Changing an antibody against a retrotransposon Pol protein

The starting design is an antibody Fv modelled against the retrovirus-related Pol polyprotein from transposon TNT 1-94 of Triticinae, possibly a single domain of it.

Target: MALRSKLDDIKKLDSSAITYFNKIKVLADTLTSIGRPLSDEEFASYVIKGLDAEYDNLAEAVHNAKPPLPPHELFSRLLFTEQRIEA

Starting design: VH: QVQLVQSGAEVKKPGASVKVSCRASGYTITYSVMSWVRQAPGQGLEWMGWIIELFDRTDYSQKLQGRVTMTTDTSTNTVYMELRTLQSDDTAVYYCARILIPLFSDSSTYGLDVWGQGTTVTVSS VL: DVVMTQSPLSLPVTLGQPASISCRSSQSLLQSNGDSYLNWFQQGPGQSPRRLIYKVSNRSSGVPDRFSGSGSGTDFTLKISRVEAEDVGVYYCMQTSHGQWTFGGGTKVEIK

Modelled complex:
């Protein structure tokens, strides 16, 4: 209950893709450890939710992915998108 | 080498409290779920609850809710379990056991992968 | 609470022969990510429990491949393909798929 609400509060803002993704991943893994795992779709939704408008193209791609992106692929895309934005 | 070392045996009278320590080495308790499990003489395993240091969260078995408290001390990498208002049927071996919270690492460590040696608590008049 | 029912309660086996232990849950252990959080432990005489299997079928590091787990939903099985002397002890299933974690009652494996 309280752990899921913490997911809603995590925003990337100025942090790196690595730092941001790790915050969400640790919380998701904690939920898994107590028997309350997120699905890949749920996990992806939380990752996208904390991103600003510069990531809208990524958000659309993630939303349309069939099947939902697994966490490692989502991370790769987030990192790639961050690098392009900074360029 | 990951290891959980518990405090020594205790003899208590009904109505007293006991506080058992579980000191972790080889990893930090910050990134784990620590659970306590007890076993009465000749009986099976009974889950008591867990504590998550990173998020300051606990959950206790319904049977023990109100009598059990789990706390941490990160400076000594130690988890504590306190059981209050002891009765004779609380006589048991008390184990700590962990689930590591992976950080990009292999998730093969789920499910209470490392156990302490156990602490015998005897409650007798 | 989810009740975990093991059978048999006592299992005398001959060295080198297979052994099979059943664990049944009163509710499905399947979670939204497709995993079931059903674990198996072995407790030798006078020892702490040791995890053998996690998430139904995954062997813990250092557990011999003669141990295997299977099952789904509410019905789970631990198998030992060829029992060795060191396999004596009590075996427990445990679920963490639900908020109140519960163990089965145990199966005592003995060499006859």
């Amino acid at each position: 209950m309280a752990l899921r609400s913490k997911l809603d509060d995590i925003k990337k803002l100025d942090s790196s893709a690595i730092t941001y993704f790790n915050k969400i991943k640790v919380l998701a893994d904690t939920l898994t450890s107590i028997g309350r795992p997120l699905s890949d779709e749920e996990f992806a939704s939380y990752v996208i939710k904390g991103l600003d408008a510069e990531y809208d193209n990524l958000a659309e791609a993630v939303h349309n992915a069939k099947p939902p992106l697994p966490p490692h692929e989502l991370f790769s895309r987030l990192l790639f998108t961050e690098q392009r934005i900074e360029a | 080498q990951v290891q959980l070392v518990q405090s020594g045996a205790e003899v208590k009278k009904p109505g007293a409290s006991v506080k058992v320590s579980c000191r972790a080495s080889g990893y930090t308790i910050t990134y784990s779920v620590m659970s306590w499990v007890r076993q009465a003489p000749g009986q099976g395993l009974e889950w008591m609850g867990w504590i998550i240091e990173l998020f300051d969260r606990t959950d206790y078995s319904q049977k023990l809710q109100g009598r059990v408290t789990m706390t941490t001390d990160t400076s000594t990498n130690t988890v504590y379990m306190e059981l209050r208002t002891l009765q004779s049927d609380d006589t048991a071996v008390y184990y700590c056991a962990r689930i590591l919270i992976p950080l990009f690492s292999d998730s093969s460590t789920y499910g209470l992968d490392v156990w302490g040696q156990g602490t015998t608590v005897t409650v007798s008049s | 609470d989810v009740v975990m029912t093991q059978s048999p309660l006592s299992l005398p086996v001959t060295l080198g022969q297979p052994a099979s232990i059943s664990c049944r849950s009163s509710q499905s252990l399947l979670q939204s990510n497709g995993d079931s959080y059903l674990n198996w432990f072995q407790q030798g005489p006078g020892q702490s429990p040791r995890r053998l299997i996690y998430k139904v079928s995954n062997r813990s590091s250092g557990v011999p491949d003669r141990f295997s787990g299977s099952g789904s939903g509410t019905d789970f099985t631990l198998k030992i393909s060829r029992v060795e002397a060191e396999d004596v002890g009590v075996y427990y299933c445990m679920q963490t798929s639900h908020g109140q974690w519960t163990f089965g009652g145990g199966t005592k494996v003995e060499i006859k």

Numbering runs sequentially along each chain, without an antibody numbering scheme. Heavy-chain CDR-H2 meets the target's helices at L3, K6, V26, L27 and T30, while CDR-H3 lies along the stretch from F21 to S33. Both chains contact target I34, and light-chain CDR-L1 rests on the following loop at P37.

All structures and outcomes here are computed, so real binding may differ. Each candidate is compared with the reference, the best design so far.

1. Heavy-chain I99 rests on target S33, and light-chain S97 grazes G35 and R36. What happens with I99V and S97Y? Prediction: binding is much weaker. No reliable pose emerges, so contacts cannot show whether the shorter valine or the bulkier tyrosine is responsible.

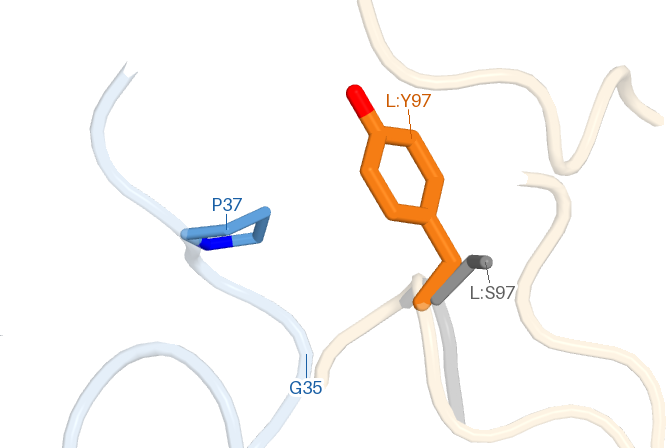
Light-chain S97Y overlaid on the reference pose near target G35 and P37, with the old side chain gray, the new one orange and target residues blue. The close-ups each come from a single predicted structure, whose polar contacts are dashed; the text follows the consensus of the predictions, so the two can differ.

2. What about heavy-chain P102Y and L103W, where proline brushes target D29 and leucine lies against V26? Prediction: the candidate scores far below the reference. Its placement is uncertain; two large rings may be too much for CDR-H3 beside this helix.

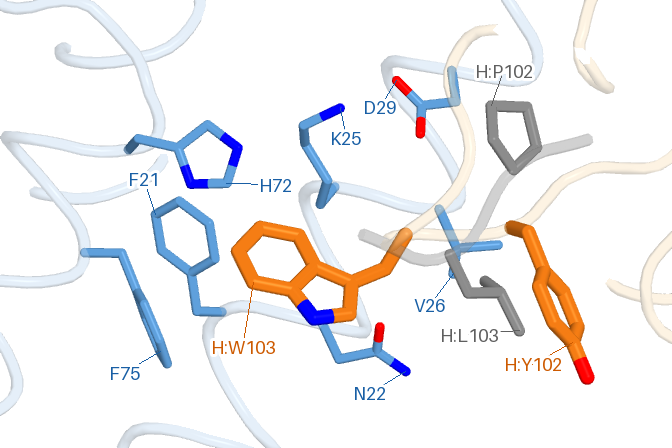
Heavy-chain P102Y and L103W near target K25, V26 and D29.

3. Heavy-chain F55 contacts target L3, K6, V26, L27 and T30, while F104 contacts F21 and N22. How do F55Q and F104L fare? Prediction: affinity decreases. The model finds no convincing pose, perhaps because two aromatic packing surfaces disappear together.

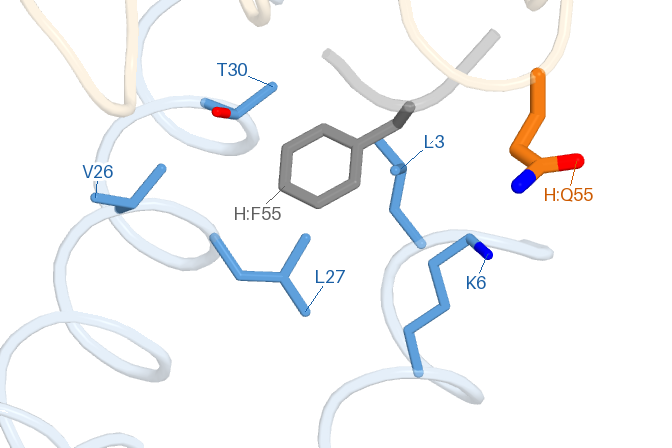
Heavy-chain F55Q overlaid near target L3, K6 and L27.

4. Heavy-chain I52 shares target T30 with F55. What follows from I52Q and F55R? Prediction: the modelled interaction gets much weaker. The pose is unresolved, but polar and charged replacements plausibly suit this largely nonpolar patch poorly.

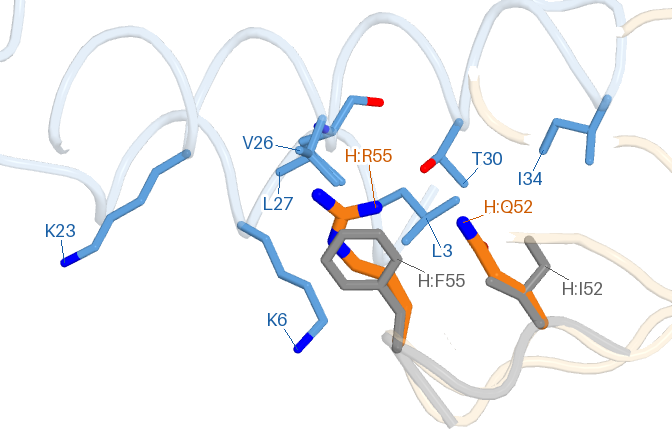
Heavy-chain I52Q and F55R overlaid near target L27 and T30.

5. Suppose heavy-chain F55D and L103K put charges where both old residues touch target V26? Prediction: this is expected to hurt badly. No dependable pose results. Burying charges is costly, which may outweigh any attraction between the aspartate and target K6.

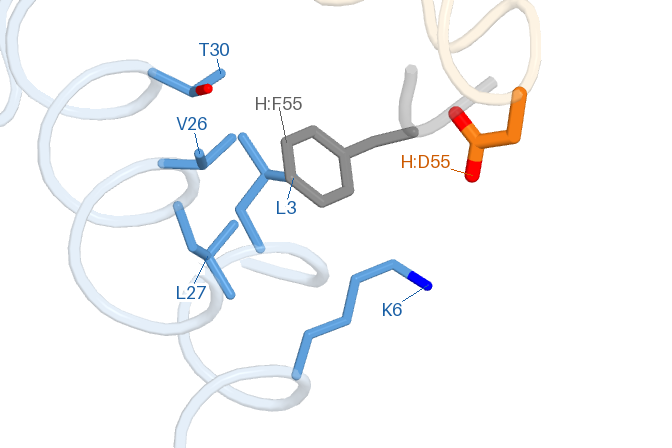
Heavy-chain F55D overlaid near target K6, V26 and L27.

6. Heavy-chain P102 skims target D29, light-chain S32 hydrogen-bonds to the P37 backbone, and light-chain T96 skims I34 and G35. What do P102H, S32Q and T96L do? Prediction: affinity decreases sharply. Without a trustworthy pose, the cause remains open.

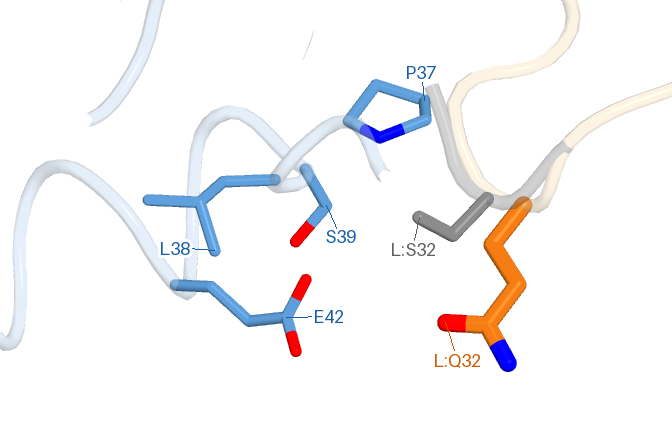
Light-chain S32Q near target P37, S39 and E42.

7. Heavy-chain R57 leans on target L3, and P102 lightly touches D29. What comes of R57E and P102V? Prediction: binding is much stronger, and this becomes the reference. E57 contacts target A2, L3 and K6, forming a salt bridge with K6. V102 still only grazes D29, while heavy-chain F104 gains K25. Replacing a positive charge with a negative one beside lysine is the likeliest explanation, though the changes come together.

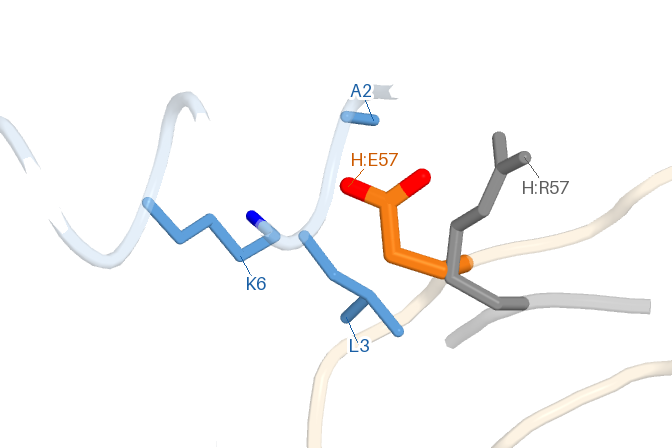
Heavy-chain R57E near target A2, L3 and K6.

8. Heavy-chain F55 now adds a backbone hydrogen bond with target K6; F104 contacts N22, K25 and V26 and makes one with D29. How about F55S and F104L? Prediction: the modelled interaction gets weaker. S55 hardly reaches A2, L3 and K6, L104 has no stable contact, and the binder shifts, losing the K6 salt bridge. The rings may help hold it in position.

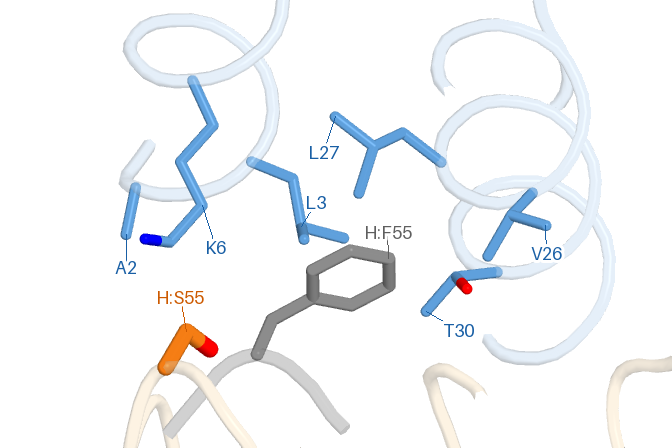
Heavy-chain F55S near target L3, K6 and L27.

9. What if heavy-chain L54, which brushes target V26, and light-chain S32, hydrogen-bonded to the P37 backbone, undergo L54G and S32R? Prediction: this scores far below the reference. R32 forms a salt bridge with target E42, but G54 makes no lasting contact, heavy-chain F55 loses T30, and the K6 bridge breaks. Glycine may loosen CDR-H2, costing more than the new charge pair returns.

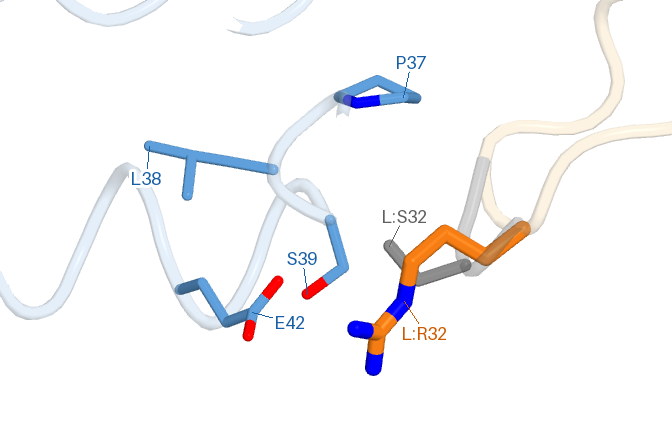
Light-chain S32R near target P37 and E42.

10. Heavy-chain F55 sits among target L3, K6, V26, L27 and T30, heavy-chain V102 grazes D29, and light-chain H98 has no consistent contact. What about F55Y, V102P and H98Q? Prediction: affinity increases, and all three carry forward. Y55 keeps most of the ring's packing and hydrogen-bonds to the L27 backbone. The restored P102 rests against D29, and Q98 brushes R36, although heavy-chain F104 loses K25 and its D29 bond. Tyrosine's hydroxyl plausibly contributes, but is not tested alone.

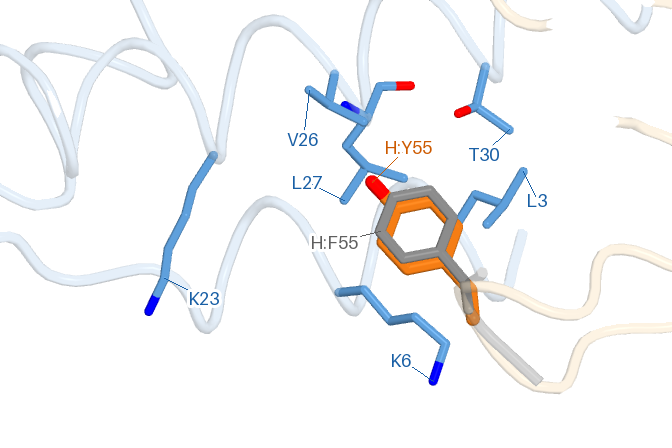
Heavy-chain F55Y near target K6, L27 and T30.

11. With heavy-chain I99 against target S33 and F104 against N22, what do I99A and F104T bring? Prediction: binding is far weaker. A99 loses contact and T104 only skims V26. The binder moves, heavy-chain E57 pairs with target R36, and I52 and Y55 leave T30. Smaller side chains probably leave CDR-H3 poorly seated.

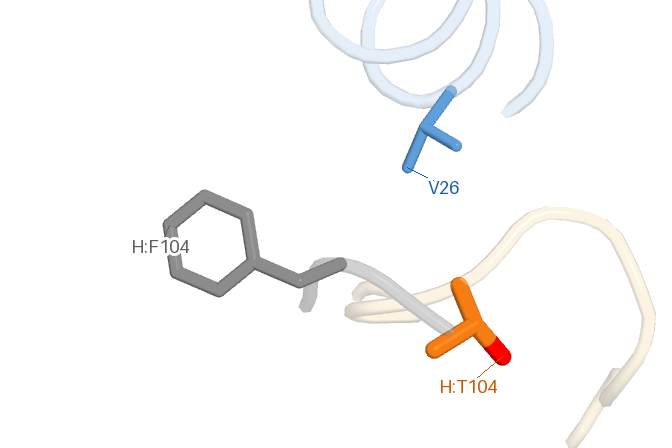
Heavy-chain F104T near target V26, with the old binder laid onto the new pose.

12. How do heavy-chain I99Q and L103I fare, replacing residues that press on target S33 and V26? Prediction: they are expected to hurt. Q99 hydrogen-bonds to S33, but I103 scarcely meets V26 and heavy-chain Y110 loses T32. The new bond apparently fails to repay the lost packing.

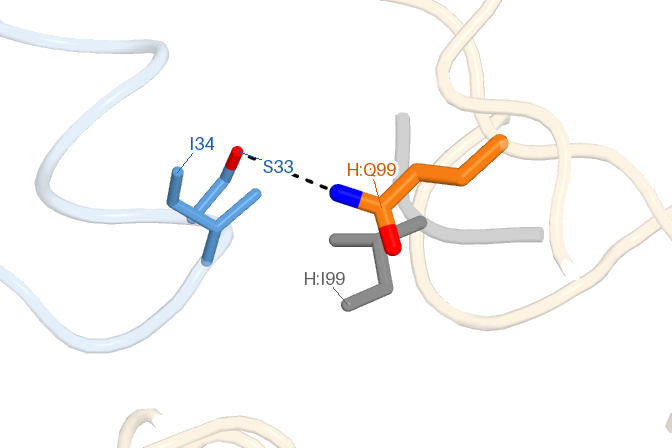
Heavy-chain I99Q near target S33 and I34.

13. Heavy-chain P102 lies on target D29, and light-chain Y37 covers T32, G35 and P37. What happens with P102R and Y37K? Prediction: affinity decreases. Both replacements only graze those partners, and R102 forms no salt bridge with D29. Heavy-chain D59 gains one with target R36, but the flexible side chains seem to fit less snugly than the rings.

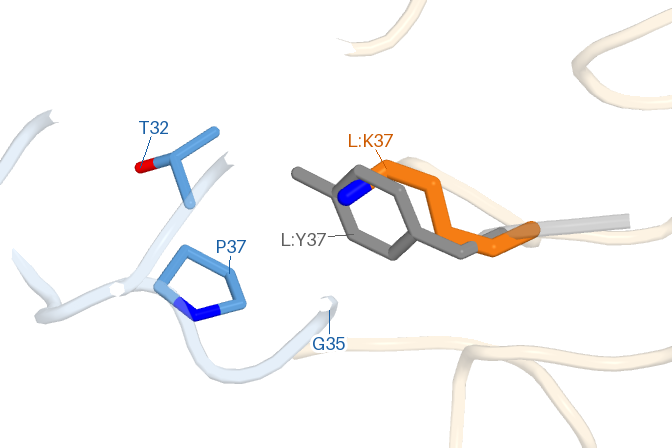
Light-chain Y37K near target T32, G35 and P37.

14. Light-chain S97 brushes target G35 and R36, and W101 abuts I34. What follows from S97A and W101F? Prediction: the candidate scores below the reference. F101 retains I34, while A97 and light-chain G99 gain backbone hydrogen bonds with R36. These contacts do not explain the decline; the smaller ring may cover I34 less fully.

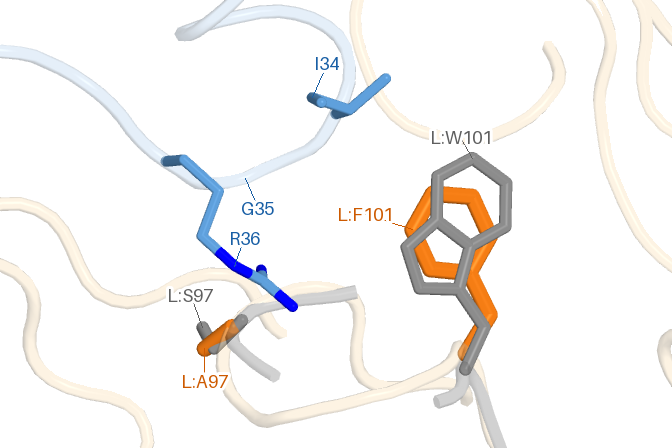
Light-chain S97A and W101F near target I34, G35 and R36.

15. Heavy-chain L100 just reaches target S33, and L103 sits on V26. What do L100P and L103I do? Prediction: the modelled interaction gets stronger, giving a new reference. P100 makes a backbone hydrogen bond with S33. I103 contacts K25, V26 and D29, with a backbone hydrogen bond to D29, and heavy-chain F104 gains V26. Since I103 made little contact in candidate 12, proline may be shaping the loop to seat it.

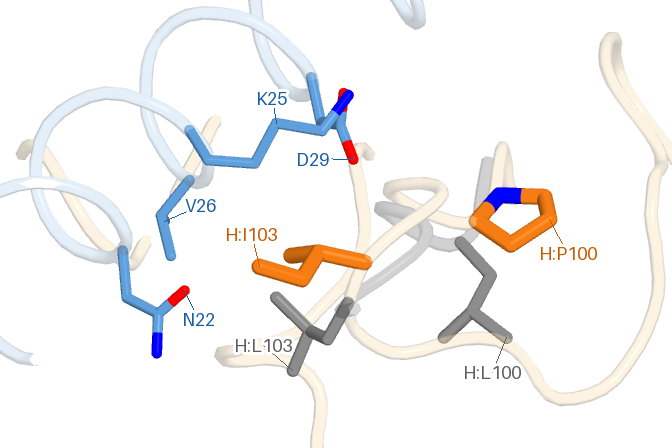
Heavy-chain L100P and L103I near target K25, V26 and D29.

16. Heavy-chain E57 pairs with target K6, and F104 rests on V26. What about E57G and F104L? Prediction: binding is much weaker. L104 keeps V26, but G57 has no stable contact. Losing the salt bridge probably matters, though leucine may share the cost.

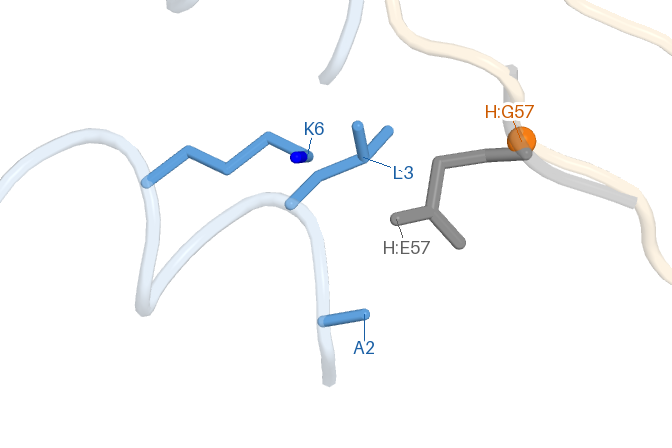
Heavy-chain E57G near target A2, L3 and K6.

17. And if heavy-chain F104L, at that V26 contact, accompanies I99L, at target S33? Prediction: affinity falls steeply. L104 again retains V26, while L99 only brushes S33. Isoleucine's branching may fit better there, but with F104L in both this candidate and the previous one, the effects cannot be separated.

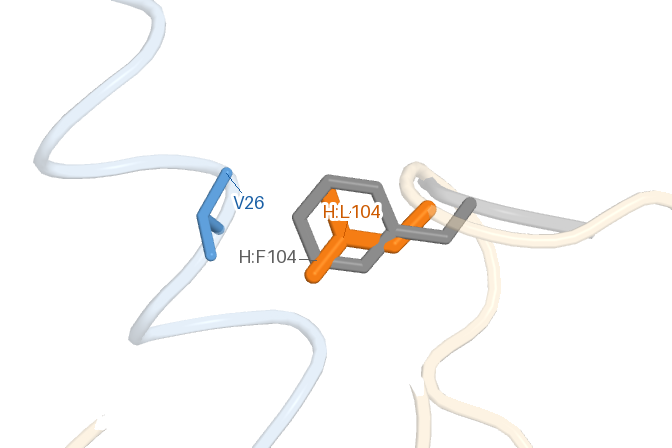
Heavy-chain F104L near target V26.

18. Heavy-chain L54 grazes target V26, heavy-chain Y55 nestles among L3, K6, L27 and T30, and light-chain S32 skims P37 to S39 and E42. How do L54I, Y55N and S32W fare? Prediction: they are expected to hurt greatly. I54 reaches K6 and L27, while W32 covers P37 to S39 and hydrogen-bonds to the P37 backbone. Yet N55 makes only glancing contacts, and the K6 salt bridge disappears. The gains apparently cannot replace the ring and charge pair.

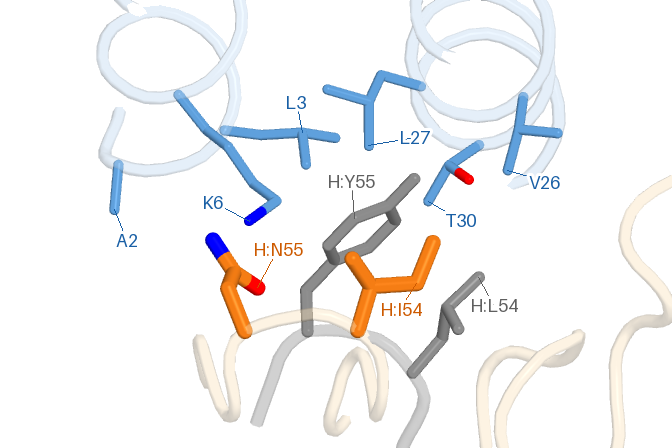
Heavy-chain L54I and Y55N near target K6, V26 and L27.

The best design is candidate 15, carrying heavy-chain F55Y, R57E, L100P and L103I and light-chain H98Q. Its interface is confidently modelled, and its predicted binding is much stronger than the starting design's.

Final design: VH: QVQLVQSGAEVKKPGASVKVSCRASGYTITYSVMSWVRQAPGQGLEWMGWIIELYDETDYSQKLQGRVTMTTDTSTNTVYMELRTLQSDDTAVYYCARIPIPIFSDSSTYGLDVWGQGTTVTVSS VL: DVVMTQSPLSLPVTLGQPASISCRSSQSLLQSNGDSYLNWFQQGPGQSPRRLIYKVSNRSSGVPDRFSGSGSGTDFTLKISRVEAEDVGVYYCMQTSQGQWTFGGGTKVEIK

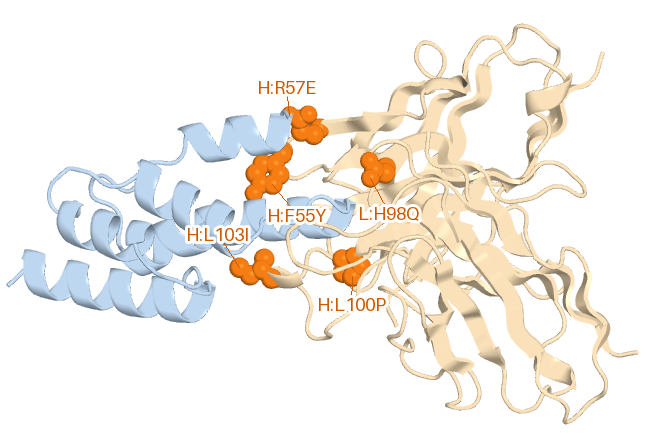
The final complex, with the target pale blue, the binder pale orange and side chains that differ from the start as orange spheres.

What does this target want? Every candidate combines changes, so individual preferences are inferences. In the heavy chain, the predictions favor an acidic residue at 57 facing target K6, and an aromatic at 55, preferably tyrosine, against L3, L27 and T30. They favor a largely nonpolar CDR-H3 along the helix from K25 to S33: isoleucine at 99, 101 and 103, proline at 100 and 102, and phenylalanine at 104. Heavy-chain V33 and W50 and light-chain W101 surround target I34, while light-chain Q31, N33 and Y37 hold the loop at P37.

The predictions argue against non-aromatic replacements at heavy-chain 55 or 104, smaller or polar residues at 99, and bulky ones at 102. They also disfavor gaining a hydrogen bond or salt bridge elsewhere at the expense of close packing or the charge pair with target K6.